User: The target is a DUF2442 domain-containing protein from Haliscomenobacter sp.

Target sequence: MIHLIKSILHVEPYTITVRYNTGEILAIPFKERLQTWATSPDSPFSQLLQEDYFTQVQLDPEAETLVWPNGLDFCPDTLHDWALEAATPVSATPH

Starting nanobody, numbered sequentially along the chain: QVKLEESGGGLVQAGGSLRLSCAASGSISSIDVLGWFRQAPGKEREFVADILVPNGGTYYADSVKGRFTIYRDNYKNTVYLQMNSLKPEDTAVYYCNAYDIKKKVQYWGQGTQVTVSS

The predicted pose of the binder on its target:
């Protein structure tokens, strides 16, 4: 199943709740990943750590994913994976 | 609990119009999103439209943009889907959907049949 974002339902720093084409409603966490990737003040990820900037997210109607004014976007399947990881309790010992 | 009841489905010729209604009852003051999905025989349920209660923002599937309009009436606790320029491929059971962001709960109606003949 290809996962595509159809609606942005709620935005708060740094979690975005979306509706997928599947009908799923998921909360996508961004904070830790943005902190990891924002390695310099010039990084576009550093802009997203600014709360006022983060809330400027929009739905790209052609790609059906999240995009910011600086052009940064993410694969909607990747965002889906992030949301499922956060919603599922993670065991440290899969064996 | 929230109960959703759809109405307004039926048989219509291609090019025609229908308006679907979804009456919401119960603990509806906390509902943040109202929407419509549809399911054609042998297909996956697909997104049609959402409306955000706080600001009235709307989202549509590409296949219905320009033909369908979602809107609501606060006094009747009802969401509507105006469907114009109907095509045979719009034939499906249409489901109302409501979402409470705080409780993280989705509610679904039982569906109303729309049949578009060529």
């Amino acid at each position: 199943m290809i996962h595509l974002i159809k609606s942005i339902l709620h935005v708060e720093p740094y979690t975005i709740t979306v509706r997928y084409n599947t009908g799923e409603i998921l909360a996508i966490p961004f904070k830790e990943r943005l902190q990891t990737w924002a390695t310099s003040p010039d990084s576009p990820f550093s802009q997203l750590l600014q709360e006022d900037y983060f809330t400027q997210v929009q739905l790209d109607p052609e790609a059906e994913t999240l995009v910011w004014p600086n052009g940064l976007d993410f694969c909607p399947d990747t965002l889906h994976d992030w949301a499922l990881e956060a919603a599922t309790p993670v065991s440290a010992t899969p064996h | 609990q929230v109960k959703l009841e759809e109405s307004g489905g039926g048989l219509v010729q291609a090019g025609g119009s229908l308006r679907l209604s979804c009456a919401a009852s119960g603990s509806i003051s906390s509902i943040d999103v109202l929407g419509w999905f549809r399911q054609a025989p042998g297909k996956e349920r697909e997104f049609v439209a959402d409306i955000l209660v706080p600001n009235g923002g709307t989202y549509y599937a590409d296949s219905v943009k320009g033909r369908f309009t979602i809107y609501r009436d606060n006094y009747k606790n009802t969401v509507y889907l105006q469907m114009n320029s109907l095509k045979p491929e719009d034939t499906a059971v249409y489901y109302c959907n409501a979402y409470d962001i705080k409780k993280k709960v989705q509610y679904w109606g039982q569906g109303t049949q729309v049949t578009v003949s060529s």

Advisor: All the structures and binding effects discussed here are computed predictions, not measurements.

User: Would Y99→N, in the binder's CDR3, leave it binding the target any differently from the starting design?

Advisor: Yes, it is predicted to bind far more weakly. Y99 packs against the target's L9 and I25, whereas the small, polar asparagine only grazes I25. The pose shifts, bringing the binder's V33 onto I25 and its I101 onto L9. Meanwhile V33 leaves L9, and the framework residues F37 and F47 lose contact with the target's R19 and K6, respectively. The tyrosine ring seems to steady the whole arrangement by covering this hydrophobic patch. The starting design remains the baseline.

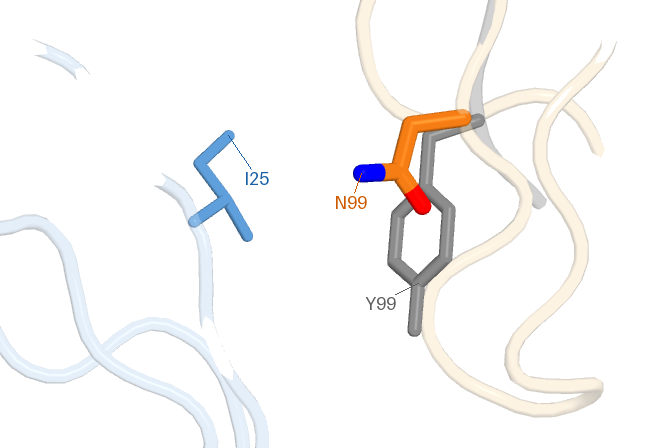
Y99→N near the target's I25, with the old binder laid onto the new pose, the old side chain in gray, the new one in orange and target residues in blue. These views use one predicted model apiece and draw its polar contacts as dashes; some don't hold up in repeat predictions, and the text doesn't count them.

User: What would you expect if L52→M were applied to the binder's CDR2?

Advisor: Expect much weaker binding, so the baseline stands. L52 rests against the target's L9, leucine on leucine, and with methionine the model cannot place the binder reliably. Methionine is also hydrophobic, but it is longer, unbranched and more flexible, so shape may matter here as well as greasiness.

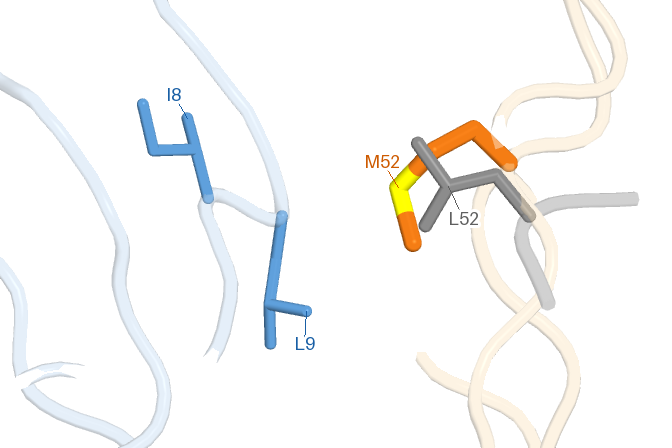
L52→M with the target's I8 and L9.

User: How does Y59→F, also in CDR2, alter the way the binder recognises the target?

Advisor: Predicted recognition worsens sharply, and the replacement is dropped. Y59 packs against the target's S7, I8 and L59 and forms a hydrogen bond to the backbone of I8. Phenylalanine keeps the ring and lacks only the hydroxyl, yet the mutant has no dependable pose. That suggests the hydrogen bond to the target's strand is an important anchor.

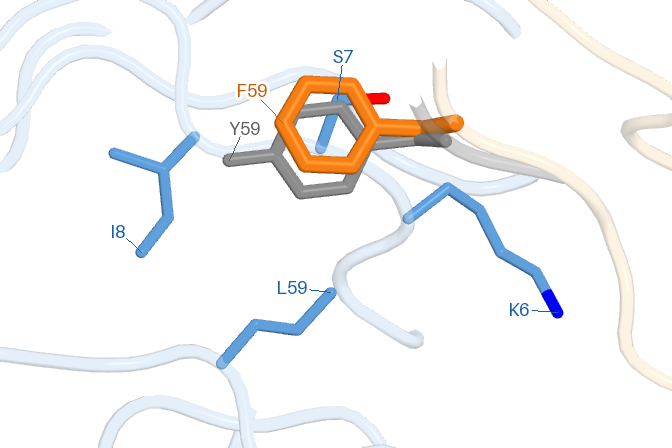
Y59→F with the target's K6, S7, I8 and L59.

User: Summarise the binding consequence of the Y59→S mutant.

Advisor: Greatly reduced binding is predicted, so tyrosine stays. Serine offers a hydroxyl, but no convincing complex emerges. It is probably too short to reach the target's I8 backbone from this position, and it has no ring to lay against S7, I8 and L59.

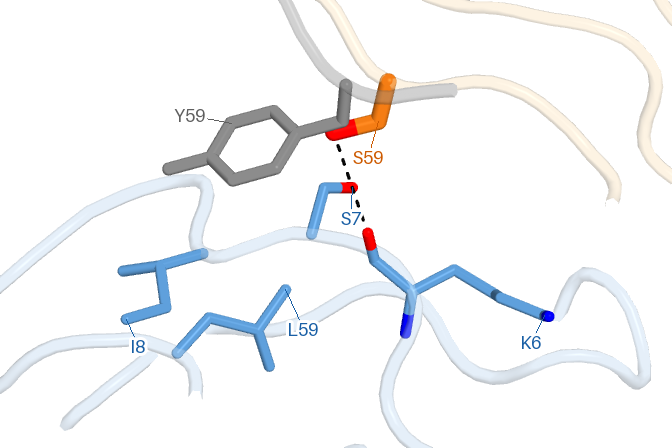
Y59→S beside target residues K6, S7, I8 and L59.

User: Can Y59→N be regarded as beneficial for engagement of the target?

Advisor: No, it is predicted to be highly detrimental and is not kept. Asparagine's amide can donate and accept hydrogen bonds, but the binder's placement is again uncertain. A polar group on a short side chain apparently cannot stand in for tyrosine's reach and packing surface.

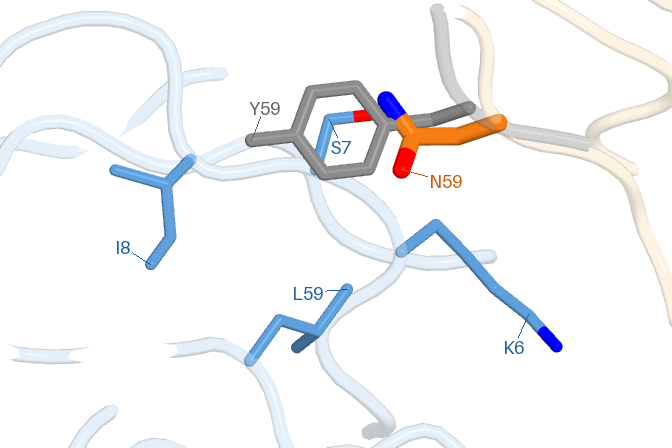
Y59→N shown with K6, S7, I8 and L59 of the target.

User: Is N97→E, in CDR3, likely to be harmful to binding?

Advisor: Yes, likely very harmful, and the baseline is unchanged. N97 forms a hydrogen bond to the target's R19. Glutamate might look like a natural partner for arginine, but the model finds no trustworthy binding mode. R19 already has a salt bridge with the binder's D50 and a hydrogen bond with its Q106, so a longer, charged side chain may not fit among them.

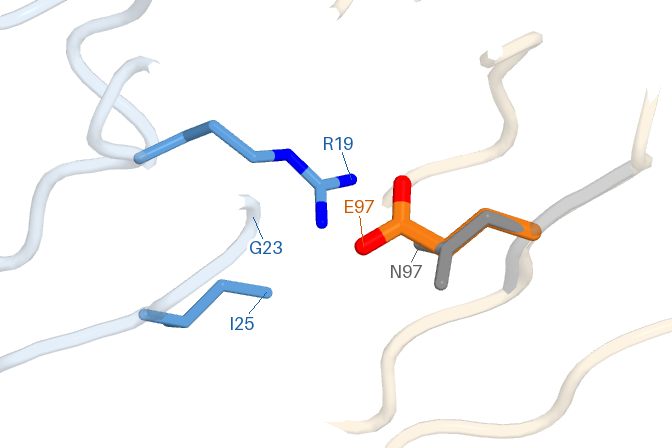
N97→E laid onto the earlier design's pose, with the target's R19, G23 and I25.

User: Would L52→Y leave the binder binding the target any differently from the baseline?

Advisor: Yes, far more weakly according to the prediction, so leucine stays. Its contact with the target's L9 gives way to a complex that cannot be modelled with confidence. Both methionine and tyrosine extend farther than leucine, which suggests that this spot suits a compact hydrophobic side chain.

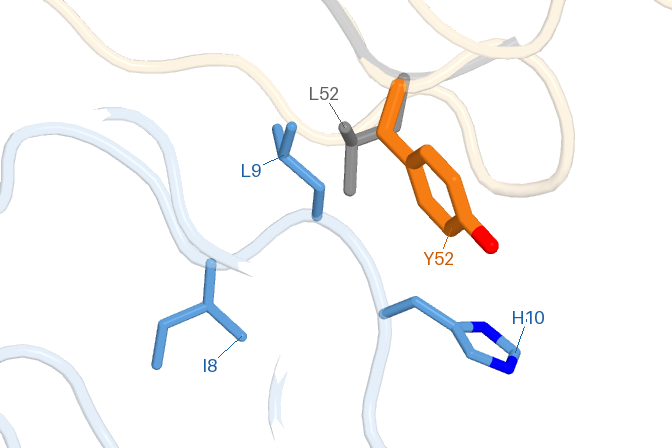
L52→Y laid onto the earlier design's pose, with the target's I8, L9 and H10.

User: What would you expect if Y59→W were applied to the binder?

Advisor: Expect weaker binding, though the drop is smaller than with the earlier replacements here. Tryptophan preserves the packing against the target's S7, I8 and L59 and the hydrogen bond to the I8 backbone, presumably through its ring NH. This supports the idea that the site needs an aromatic ring together with a hydrogen bond donor. The contacts do not explain why tyrosine does better, but it remains in the baseline.

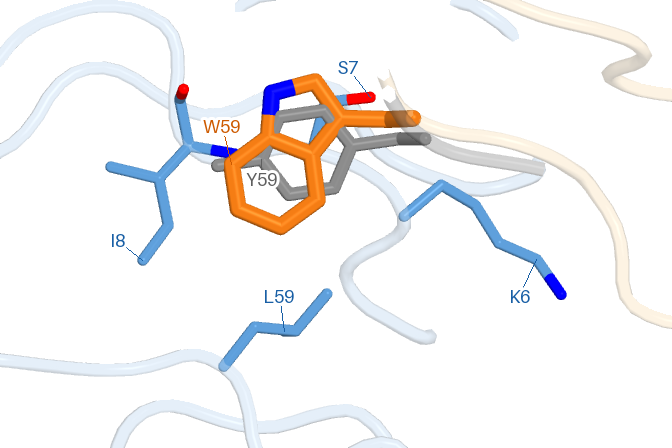
Y59→W next to the target's K6, S7, I8 and L59.

User: How does I101→D, in CDR3, alter the way the binder recognises the target?

Advisor: Predicted recognition improves, and this mutant becomes the baseline. Isoleucine only packs against the target's H10, while aspartate keeps that contact and adds a hydrogen bond to it. Histidine's ring is polar, so a polar neighbour plausibly suits it better than a purely hydrophobic one.

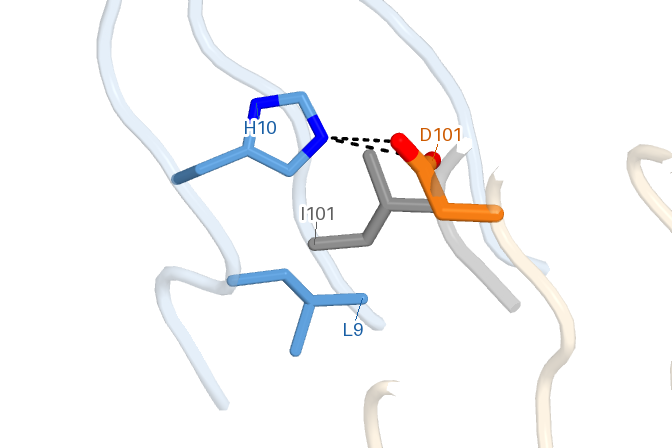
I101→D with the target's L9 and H10.

User: Summarise the binding consequence of Y99→I on that baseline.

Advisor: Predicted binding is greatly reduced, and Y99 is retained. Isoleucine is hydrophobic, like the target's L9 and I25 that the tyrosine covers, but it yields no reliable pose. Taken with the asparagine mutant, this suggests that the position needs the length or broad face of tyrosine, and that hydrophobicity alone is not enough.

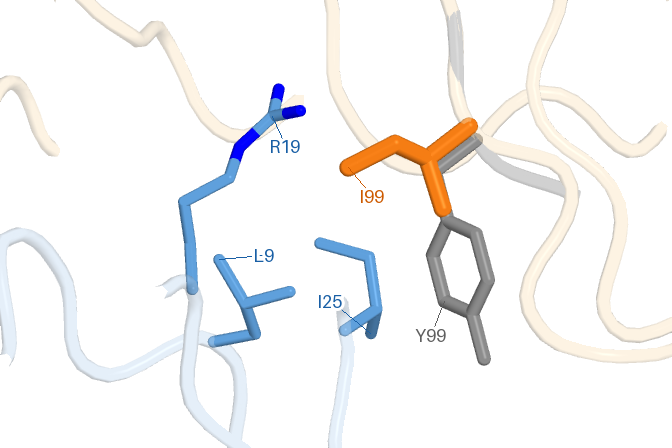
Y99→I with the target's L9, R19 and I25.

User: Can D50→Q, in CDR2, be regarded as beneficial for engagement of the target?

Advisor: No, the prediction marks it as severely detrimental, so aspartate stays. D50 packs against the target's S7, forms a hydrogen bond with it and makes a salt bridge to R19. With glutamine, the model does not settle on a credible complex. Glutamine can still form hydrogen bonds, but it is neutral and longer, so it cannot supply the salt bridge and may sit poorly against S7.

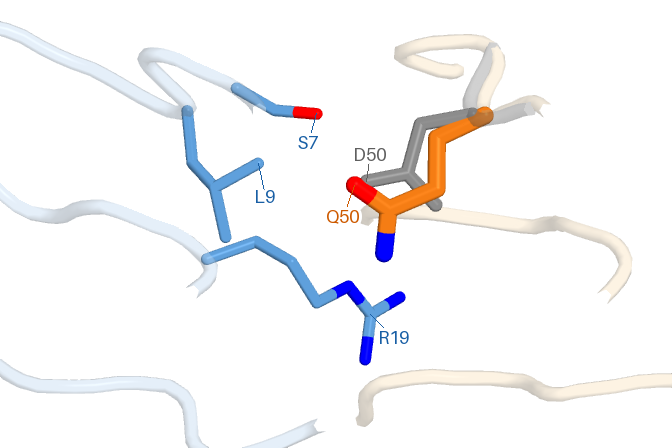
D50→Q laid onto the earlier design's pose, with the target's S7, L9 and R19.

User: Is D101→K likely to be harmful to binding?

Advisor: No, it is likely beneficial, and K101 is carried forward into the baseline. Lysine packs against the target's H10 without the hydrogen bond that aspartate makes, and the binder's Y99 loses its contact with L9. These changes do not account for the gain, but they indicate that this hydrogen bond is dispensable. Since side chains of opposite charge both improve on isoleucine, the position may simply favor a polar residue.

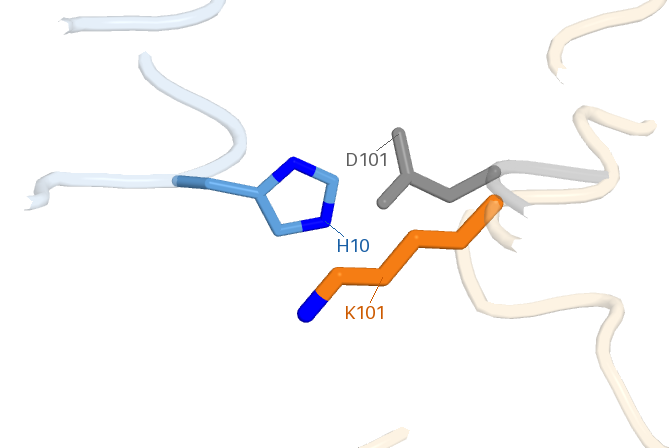
D101→K beside the target's H10.

User: Would V33→T, in CDR1, leave the binder binding the target any differently from the baseline?

Advisor: Yes, it is modelled to bind more weakly, and valine is kept. V33 packs against the target's L9, whereas threonine only brushes L9 and R19. The binder's Y99 regains contact with L9, but its F47 loses contact with R19. Threonine has nearly valine's shape, with a hydroxyl in place of a methyl, so the likely cost is putting a polar group next to a leucine.

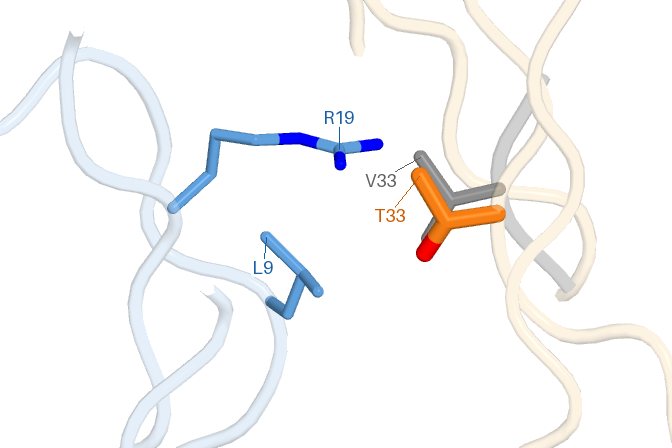
V33→T with the target's L9 and R19.

User: What would you expect if Y59→E were applied to the binder?

Advisor: Expect far weaker binding, leaving the baseline as it is. No well-defined pose is found. Glutamate has no ring to pack against the target's S7, I8 and L59, and its charged carboxylate cannot donate a hydrogen bond to the I8 backbone. It lacks both features that tyrosine and tryptophan appear to supply.

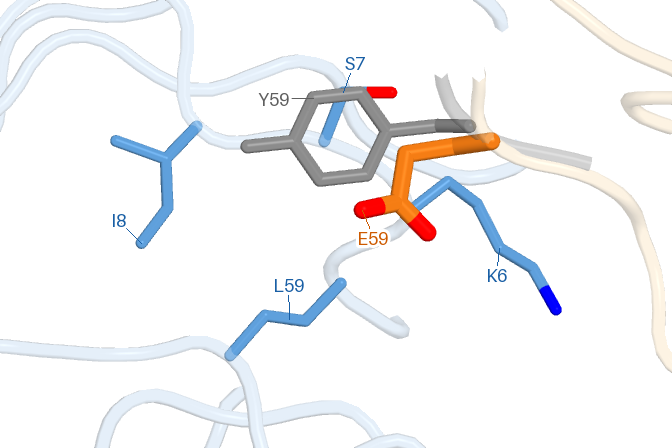
Y59→E alongside K6, S7, I8 and L59 of the target.

User: How does N97→R alter the way the binder recognises the target?

Advisor: Recognition is predicted to worsen greatly, so asparagine stays. The binder adopts a different pose, in which arginine forms a hydrogen bond to the backbone of the target's G23 and packs against I25. The hydrogen bond from this position to the target's R19 is gone. Repulsion between the arginines may contribute, but glutamate also fares badly, so the simpler inference is that this site favors a short, neutral side chain.

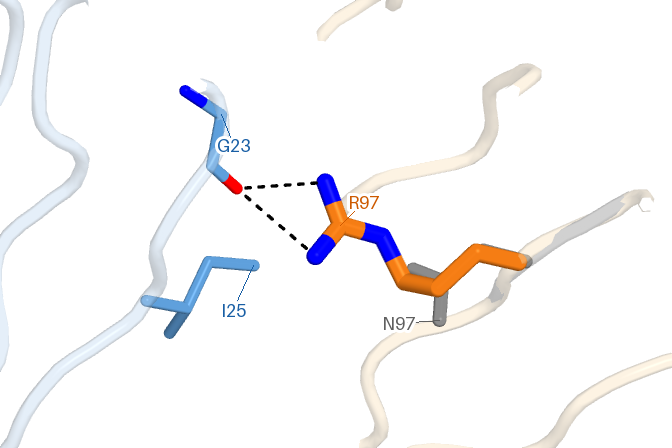
N97→R with the target's G23 and I25, the old binder laid onto the new pose.

User: Summarise the binding consequence of the D50→G mutant.

Advisor: Much reduced binding is expected, and D50 is retained. Glycine removes the side chain that engages the target's S7 and R19, and the binder can no longer be positioned with any certainty. Neither glutamine nor glycine substitutes, which points to the short, negatively charged side chain as the important feature.

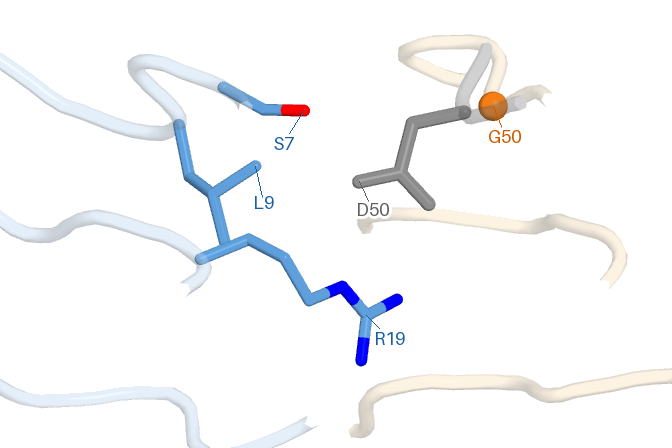
D50→G laid onto the earlier design's pose, with target residues S7, L9 and R19.

User: Which design is best overall, and what does this target want from a binder?

Advisor: The best design differs from the start only by I101→K, reached by way of aspartate. It is predicted to bind far better than the starting nanobody, with a confidently modelled interface.

Its sequence is: QVKLEESGGGLVQAGGSLRLSCAASGSISSIDVLGWFRQAPGKEREFVADILVPNGGTYYADSVKGRFTIYRDNYKNTVYLQMNSLKPEDTAVYYCNAYDKKKKVQYWGQGTQVTVSS

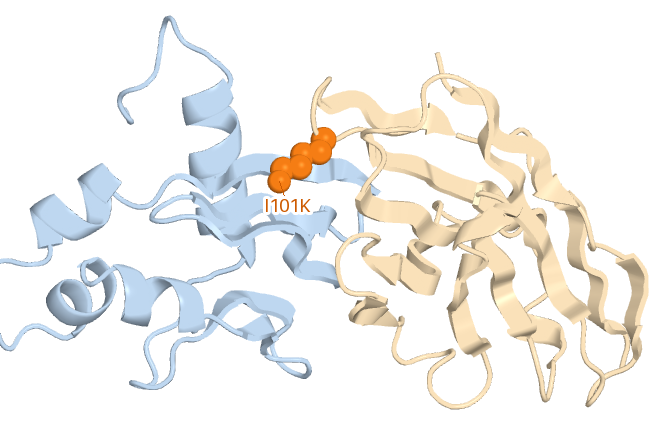
The final complex, with the target in pale blue, the binder in pale orange and the side chain that differs from the start as orange spheres.

The predictions favor a binder that meets the target's R19 with a short acidic side chain, D50, which also bonds to S7, and a short neutral amide, N97. They favor tyrosine at binder position 59, where a ring and a donor together engage the target's strand at I8. The target's hydrophobic L9 is best served by the compact V33 and L52, and its I25 by the large Y99. Beside the target's H10, binder position 101 is the only one where replacements help, with lysine ahead of aspartate and both ahead of isoleucine.

Other modelled contacts are untested by replacement. The binder's F37 and F47 pack around the target's R19, and its Q106 forms hydrogen bonds to R19 and the G23 backbone. In the final model, its D32 also bonds to the target's H10, and its R45 to the T22 backbone.

On the binder, the predictions argue against removing the charge at 50, longer side chains at 52, long charged ones at 97, a polar group at 33, smaller residues at 99, and above all anything at 59 that lacks either the ring or the hydrogen bond donor.